# Side-chain replacements in an antibody Fv directed at the minor curlin subunit

The target is the bacterial minor curlin subunit, or a portion of it: MGQVGTDNSARVRQEGSKLLSVISQEGGNNRAKVDQAGNYNFAYIEQTGNANDASISQSAYGNSAAIIQKGSGNKANITQYGTQKTAVVVQKQSHMAIRVTQR

The starting binder is an antibody Fv: VH: QVQLQQSGAELARPGASVKLSCKATGYMSLFDFIQWVKQRPGQGMEWIGAIIPAFGYTRYTQKFKGKATLTADKSSSTAFMQLRSLASEDSAVYYCARQNFFGPDNSIAYWGQGTTLTVSS VL: QAVVTQESALTTSPGETVTLTCRSSTGAVTDDDDANWVQEKPDHLFTGLIGGTSNRAPGVPARFSGSLIGDKAALTITGAQTEDEAIYFCALSFNYRLVFGGGTKLTVL

This is the structural model for those sequences.
């Protein structure tokens, strides 16, 4: 995890093997949460700005997810239940919200 | 089908730096690794490091920390390896290869043609 | 650092079954080591055959199979063909770092 700024928070929980999570936060009051279970899952969160909220939840195996937020007050949630799923969310404005669920 | 095209042969003096390139064409996942490997005659294959170009995530063998720097340019689908403080032992053929580590087979299926580096005093 | 060891050379004949092995200095090879098999043909033509111990890369003939045998990873060629004459490298992954073996030169006579 790499953090620059104030009051950013990140939490990573991993249960399984060959799980990779990368979190990069720059700015203030950004929140990032990664919950990975299973095997061969990759999660990437990049937050630049303020008060962005990102959550990635992965299970099973072979799933890849990225959330890139460059603005303020953005919210993104990716949940992957299946296998070999790929999801990328890019929010380059403010106060955008999206929820992606892949089964 | 993915192809990896590497830059041409390099001749360098000791102490110099060189930047090798590896351009991917065809379909690639944003989550693929580009692996970098050194091959010297009689010394087999030596893993240098890897990069996930879309995110700039890198890993290196301890031996190559400080020697090699892996970067990528997303707009040109090109990965780069810079080798610094060149010495004679850096003379080798250098390969890039694509691995779909998180994909269905984990294989290192596609390889570049190699770049020959000669460091001569 | 782990050392990955392969037979230096093996000879087989067309139609025969041959098995190449890949040993780790750190202990038994398991599925967590992500054994990879790569073929080098003349003029430095490299092609990936197997990843994740047993998963064939796209387009790889079914005569190539990967497995674990005892404490080693194995590449089996069932019904070897003359074009299978090549050098075969295995690679194991330790915490996202690859370690290559020395390669096995397979001769098909």
């Amino acid at each position: 995890m790499g953090q620059v700024g104030t009051d950013n928070s990140a939490r990573v929980r991993q249960e399984g093997s060959k799980l990779l999570s990368v979190i990069s936060q720059e700015g203030g009051n950004n929140r990032a949460k990664v919950d990975q279970a299973g095997n061969y899952n990759f999660a990437y969160i990049e937050q630049t700005g303020n008060a962005n909220d990102a959550s990635i939840s992965q299970s099973a195996y072979g799933n890849s997810a990225a959330i890139i937020q460059k603005g303020s007050g953005n919210k993104a949630n990716i949940t992957q239940y299946g296998t070999q799923k790929t999801a990328v969310v890019v929010q380059k404005q403010s106060h955008m919200a999206i929820r992606v669920t892949q089964r | 089908q993915v192809q990896l095209q590497q830059s041409g042969a390099e001749l360098a003096r000791p102490g110099a730096s060189v930047k090798l390139s590896c351009k991917a064409t065809g379909y690639m996942s944003l989550f693929d690794f580009i692996q970098w490997v050194k091959q010297r005659p009689g010394q087999g294959m030596e893993w240098i490091g890897a990069i996930i170009p879309a995110f700039g995530y890198t890993r290196y063998t301890q031996k190559f920390k400080g020697k090699a720097t892996l970067t990528a340019d997303k707009s040109s689908s090109t990965a780069f390896m810079q080798l610094r403080s060149l010495a004679s032992e850096d003379s080798a053929v250098y390969y890039c290869a694509r691995q779909n580590f998180f994909g269905p087979d984990n294989s290192i299926a596609y390889w570049g043609q190699g770049t020959t580096l000669t460091v001569s005093s | 650092q782990a050392v990955v060891t392969q037979e230096s050379a093996l000879t087989t004949s067309p139609g025969e079954t041959v098995t190449l092995t890949c040993r780790s200095s750190t202990g038994a090879v398991t599925d967590d080591d992500d054994a990879n098999w790569v073929q080098e043909k003349p003029d430095h033509l490299f092609t990936g055959l197997i990843g994740g111990t047993s998963n064939r890369a796209p387009g790889v003939p079914a005569r190539f199979s990967g497995s674990l045998i005892g404490d080693k990873a194995a590449l089996t060629i069932t019904g070897a063909q003359t074009e299978d004459e090549a050098i075969y490298f295995c690679a194991l992954s330790f915490n996202y770092r690859l370690v290559f073996g020395g390669g096995t030169k397979l001769t098909v006579l």

Numbering is sequential along each chain and follows no antibody scheme. Binder residues carry the prefix VH or VL, and unprefixed residues are the target's. All structures and outcomes are computed predictions, with nothing measured in a laboratory.

The site is a largely hydrophobic face of strands bearing L19, L20, V22, F42, Y44, S64, A66, I68, T86 and V88, bordered by loop residues S17, K18, Y40, Y61, G62 and Q84. At the start, VH covers the strands and reaches Y40, while VL meets K18, L19, L20 and Y40.

## Trial 1. VH F101->P

The CDR-H3 replacement VH F101->P gives a large predicted gain and is carried forward. The phenylalanine rests against Y40, which the proline only grazes, and CDR-H2 loses contacts from VH F55 to F42 and VH Y57 to L20. The contacts do not explain the gain; proline may favor a useful loop conformation.

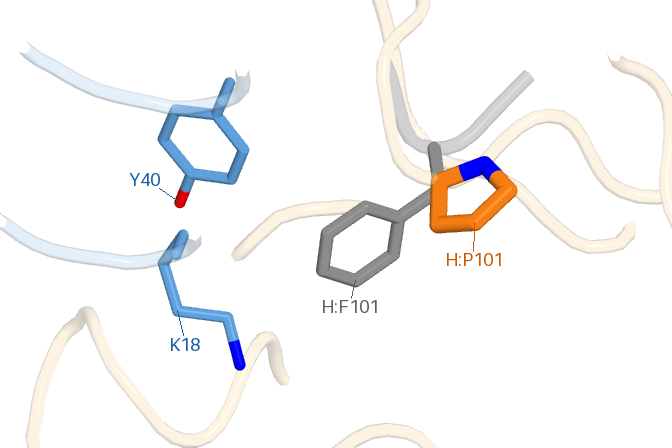
VH F101->P, with the old side chain in gray, the new one in orange, and target residues K18 and Y40 in blue. Here and below, any dashes link polar atoms that lie close in one sampled model; a bond that most other predictions lack is treated as absent in the text.

## Trial 2. VH Y57->F

With VH Y57->F in CDR-H2, predicted binding is reduced, so the tyrosine stays. Either ring touches V22, and phenylalanine also reaches L20. Why losing the hydroxyl is costly remains unclear, but added hydrophobic contact evidently does not guarantee improvement.

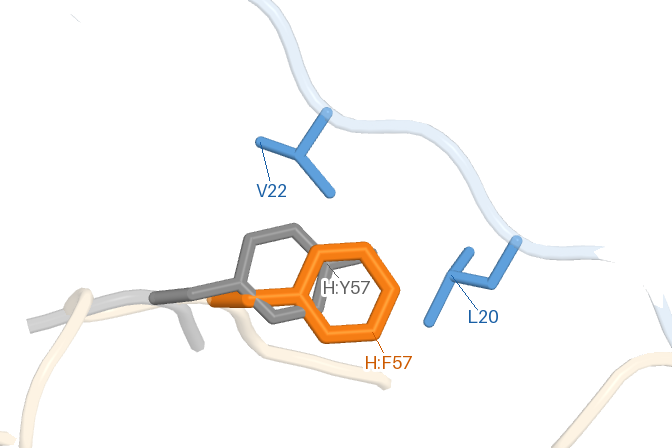
VH Y57->F beside target L20 and V22.

## Trial 3. VH I52->D

VH I52->D, also in CDR-H2, ranks far worse and is discarded. Isoleucine lies against F42, whereas the aspartate variant cannot be placed reliably on the target. A charge is probably expensive to bury beside this aromatic ring.

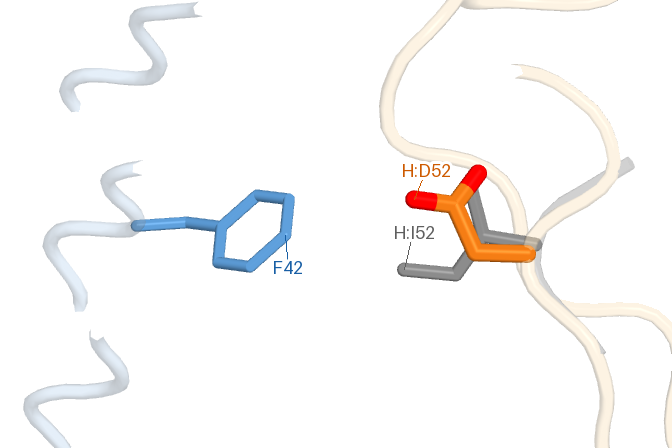
VH I52->D near target F42, with the variant overlaid on the earlier pose.

## Trial 4. VH G103->T

Predicted affinity increases with VH G103->T in CDR-H3, which joins the running best. Glycine has no consistent partner, but threonine hydrogen-bonds to Q84. VH P104 now meets Y40, while VH F102 leaves Y40 and N41. A polar side chain seems to suit this edge of the site, though the rearranged contacts may also contribute.

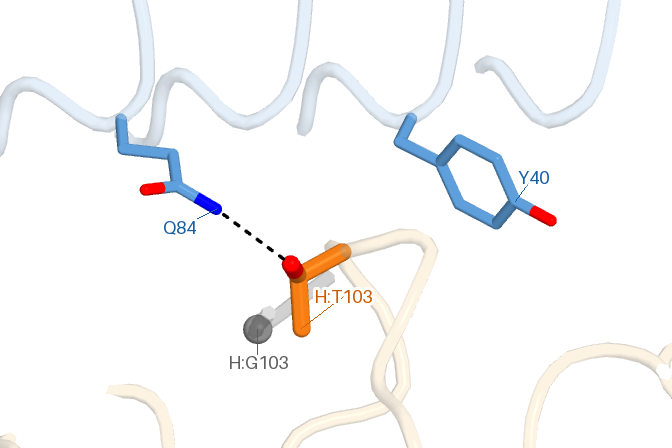
VH G103->T with target Y40 and Q84.

## Trial 5. VH F31->K

In CDR-H1, VH F31->K causes a large predicted loss and is rejected. The phenylalanine spans F42, S64, A65, A66, T86 and V88. Lysine retains only S64 and adds a hydrogen bond to the G62 backbone, while VH F55 trades I68 for F42. The new bond apparently cannot offset uncovering the hydrophobic patch and bringing a charge near it.

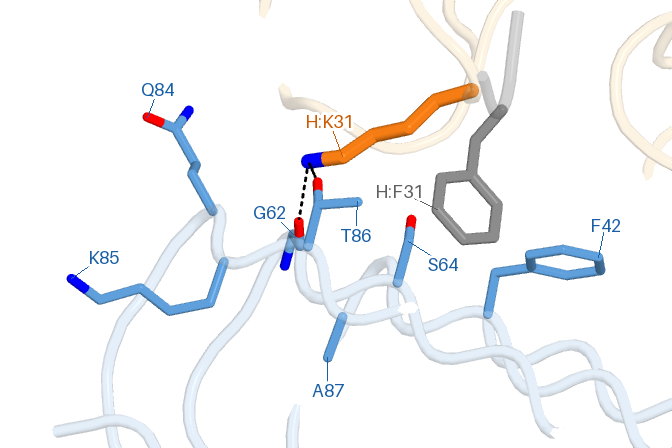
VH F31->K among target residues including F42, G62, S64 and T86.

## Trial 6. VH F31->M

VH F31->M ranks worse than the running best and is not kept. Methionine holds F42 and S64 but gives up A65, A66, T86 and V88. Its flexible, nonpolar chain seems only a partial substitute for a broad ring.

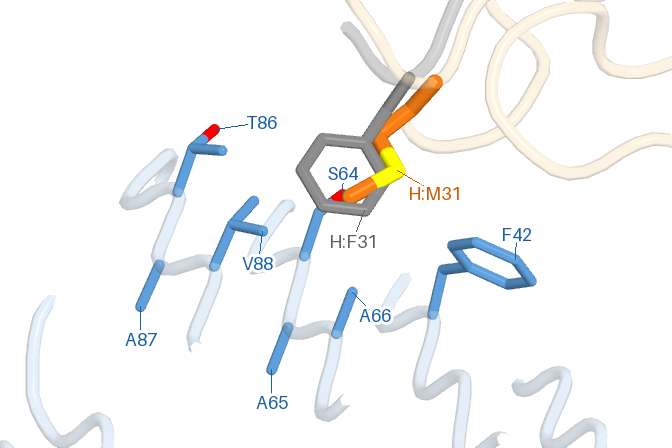
VH F31->M with target residues including F42, S64, A66 and V88.

## Trial 7. VH T103->N and VL Y96->H

Pairing VH T103->N with VL Y96->H in CDR-L3 leaves predicted binding essentially unchanged, and neither is adopted. Asparagine preserves the hydrogen bond to Q84. Histidine, like tyrosine, lies against K18 and L20, although it bonds to the backbone of L19 instead of K18. VH F102 also regains Y40. Each replacement plausibly does its predecessor's job, but opposing effects could cancel.

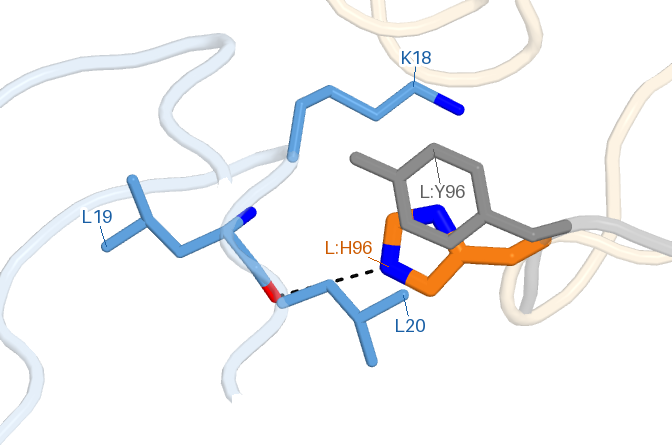
VL Y96->H alongside target K18, L19 and L20.

## Trial 8. VH F31->H and VH T103->Y

Together, VH F31->H and VH T103->Y sharply decrease predicted affinity, and both are dropped. Histidine touches F42 and hydrogen-bonds to S64 but abandons the rest of the phenylalanine's patch. Tyrosine leans on Y40 and Y61, bonding to Q84 through its backbone. The pose shifts, separating VH F102 from L20 and VH P104 from Y40, and breaking the salt bridge between VL D34 and K18. The loss cannot be assigned to either replacement alone.

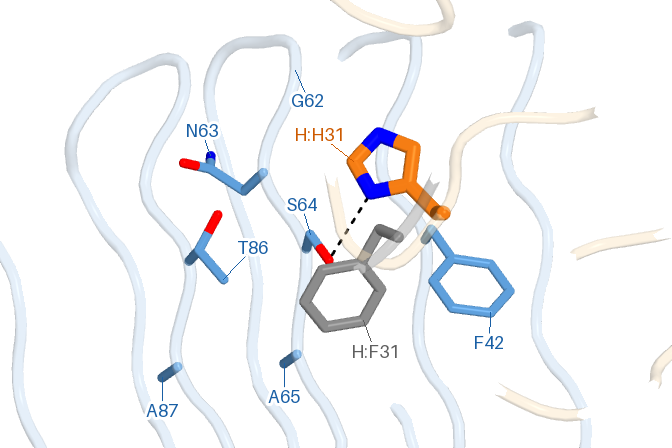
VH F31->H with target residues including F42, S64 and T86.

## Trial 9. VH F55->L

VH F55->L in CDR-H2 improves predicted binding and is retained. Phenylalanine contacts Y44, A66 and I68, whereas leucine sits against F42 and Y44; VH F31 also loses A65. The smaller, branched side chain may fit more comfortably against these aromatic rings.

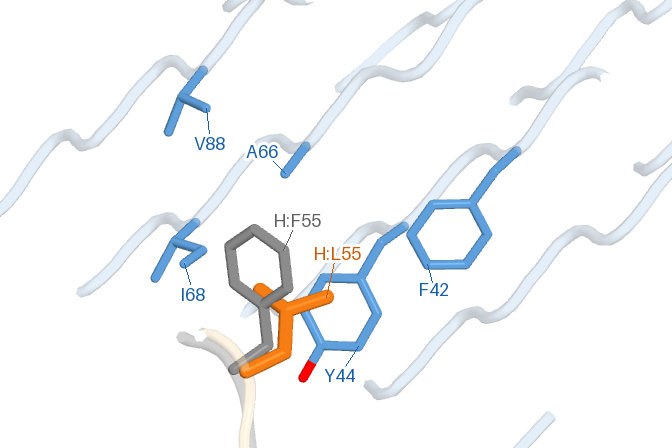
VH F55->L with target F42, Y44, A66, I68 and V88.

## Trial 10. VH P104->V and VL D32->G

Combining VH P104->V in CDR-H3 with VL D32->G in CDR-L1 brings a predicted loss, so the running best stands. Valine keeps the proline's contact with Y40 but misses Y61. Glycine keeps the backbone hydrogen bond to K18 but lacks the aspartate's bond to S17. VH F31 recovers A65. Either missing interaction could account for the result.

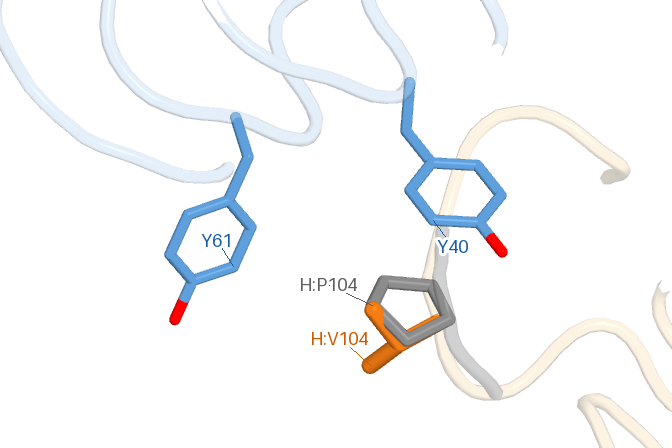
VH P104->V next to target Y40 and Y61.

## Trial 11. VH A54->S and VH P104->R

The design with VH A54->S and VH P104->R ranks better and becomes the running best. In CDR-H2, neither alanine nor serine touches the target consistently. Arginine maintains the packing against Y40 and Y61, and its backbone hydrogen-bonds to Y61, as does VH T103. The contacts point toward the arginine, although a contribution from serine cannot be excluded.

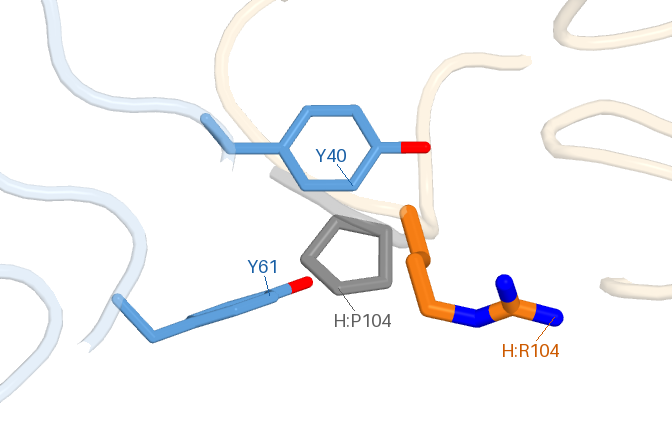
VH P104->R beside target Y40 and Y61.

## Trial 12. VH F102->L

Predicted binding is greatly reduced by VH F102->L in CDR-H3, and the phenylalanine remains. Its ring bridges L20 and F42, while leucine merely brushes Y40, F42, G62 and S64. VH T103 and VH R104 lose their hydrogen bonds to Y61, and the arginine leaves Y40. The ring may therefore anchor the surrounding loop.

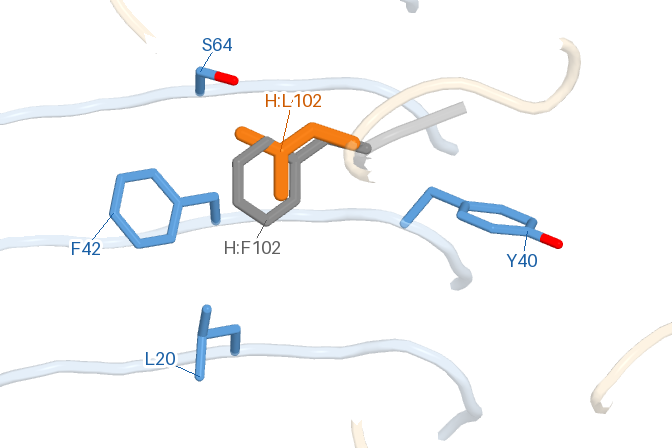
VH F102->L with target L20, Y40, F42 and S64.

## Trial 13. VH F31->Q

VH F31->Q ranks about level with the running best and is not carried forward. Glutamine exchanges the ring's broad coverage for contact with S64 and hydrogen bonds to S64 and the G62 backbone. Meanwhile, VH L30 settles against F42, S64 and T86. This compensation, not seen with lysine, methionine or histidine, may explain why glutamine is tolerated.

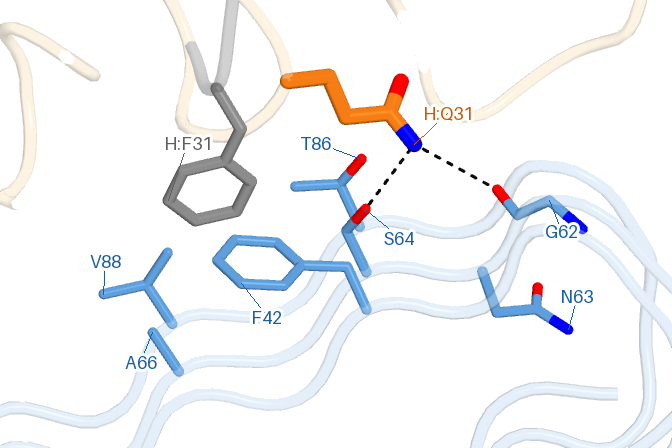
VH F31->Q among target residues including F42, G62, S64 and T86.

## Trial 14. VH I52->F

VH I52->F produces a large predicted loss and is set aside. The isoleucine that meets F42 is gone, and no dependable binding arrangement emerges. Since aspartate also fares badly, this position appears to depend on size and shape as well as hydrophobicity.

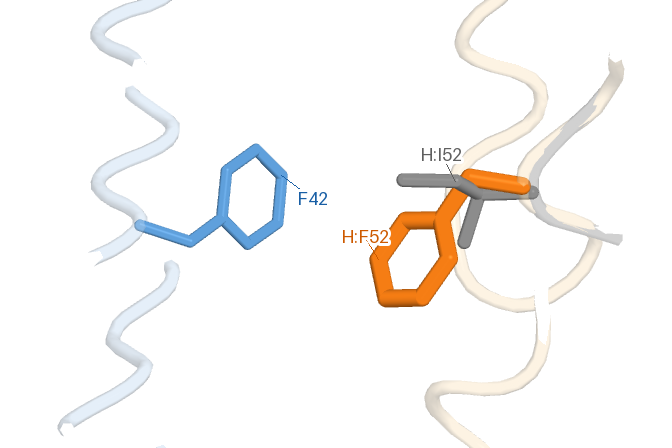
VH I52->F near target F42, with the variant superimposed on the earlier pose.

## Trial 15. VH R104->L

Predicted affinity decreases with VH R104->L, so arginine is kept. Leucine still touches Y40 and Y61, but the hydrogen bonds to Y61 from its backbone and from VH T103 are absent. Arginine's side chain may help position the loop for these bonds.

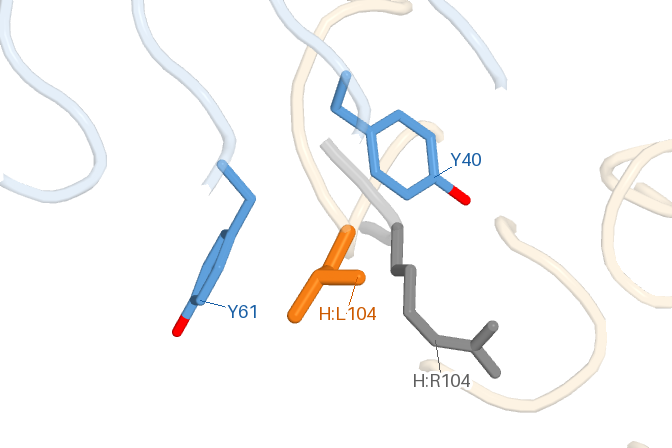
VH R104->L with target Y40 and Y61.

## Trial 16. VL D32->E

After VL D32->E, predicted binding is about the same, and aspartate stays. The longer glutamate touches S17 without hydrogen-bonding to it, while preserving the charge and the backbone bond to K18. The bond to S17 thus seems dispensable, at least when other contact replaces it.

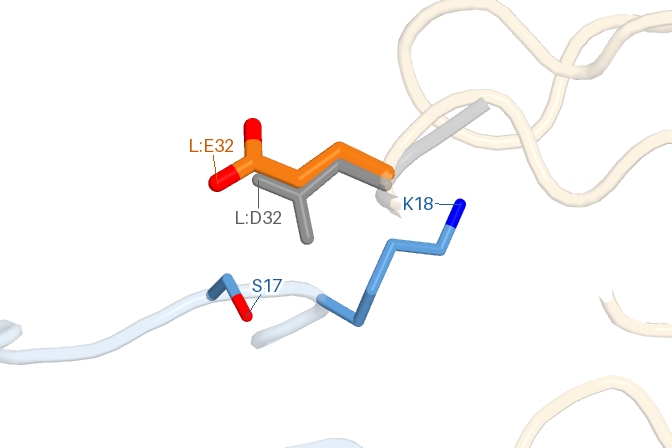
VL D32->E beside target S17 and K18.

## Trial 17. VH R104->W

VH R104->W ranks worse and is not adopted. Tryptophan contacts Y61 and Q84 but leaves Y40, and neither its backbone nor VH T103 bonds to Y61. As with leucine, hydrophobic bulk apparently fails to replace those polar interactions.

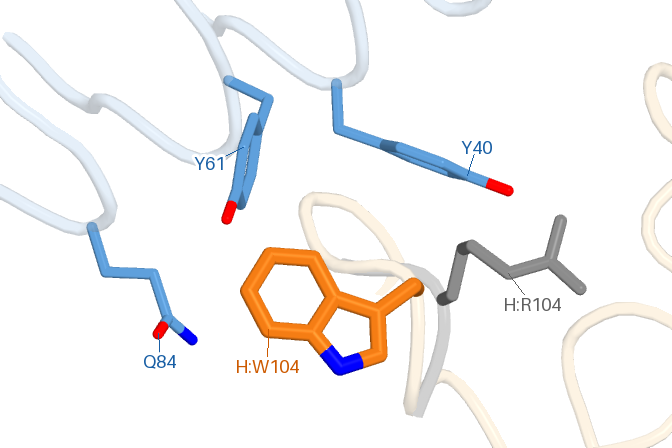
VH R104->W with target Y40, Y61 and Q84.

## Trial 18. VH F102->T

With VH F102->T, predicted affinity falls steeply, and the running best is retained. Threonine touches G62 instead of L20 and F42. Although VH F31 gains A65, CDR-H3 again loses its hydrogen bonds to Y61 and the contact between VH R104 and Y40. The parallel with leucine supports an anchoring role for the ring.

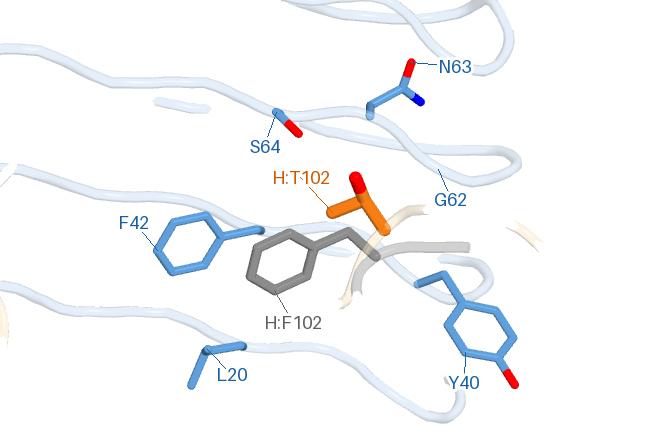
VH F102->T with target residues including L20, Y40, F42 and G62.

## The final design

The best design overall comes from trial 11 and ranks far better than the start. It carries VH A54->S, VH F55->L, VH F101->P, VH G103->T and VH P104->R, with VL unchanged.

Its sequence is: VH: QVQLQQSGAELARPGASVKLSCKATGYMSLFDFIQWVKQRPGQGMEWIGAIIPSLGYTRYTQKFKGKATLTADKSSSTAFMQLRSLASEDSAVYYCARQNPFTRDNSIAYWGQGTTLTVSS VL: QAVVTQESALTTSPGETVTLTCRSSTGAVTDDDDANWVQEKPDHLFTGLIGGTSNRAPGVPARFSGSLIGDKAALTITGAQTEDEAIYFCALSFNYRLVFGGGTKLTVL

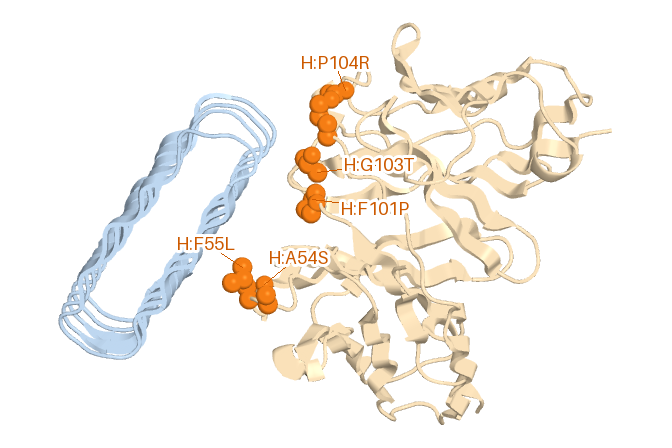
The final complex, with the target in pale blue, the binder in pale orange, and side chains that differ from the start as orange spheres.

## What the target asks of a binder

The predictions favor closely fitted nonpolar side chains around F42: phenylalanine at VH 102, isoleucine at VH 52 and leucine at VH 55, with VH Y57 beside V22 and Y44. VH F31 covers the patch extending to V88, though glutamine is tolerated there, apparently with help from VH L30.

In CDR-H3, they favor proline at VH 101, a small hydrogen-bonding residue at VH 103, and arginine at VH 104 against Y40 and Y61. VL D32, VL D34 and VL Y96 hold the edge around K18, with acidic side chains in CDR-L1 and a ring against L20; the salt-bridging VL D34 is never itself varied.

The replacements to avoid, by prediction, are aspartate or a bulky ring at VH 52, smaller nonaromatic residues at VH 102, lysine or methionine at VH 31, phenylalanine at VH 57, and hydrophobic substitutes for VH R104.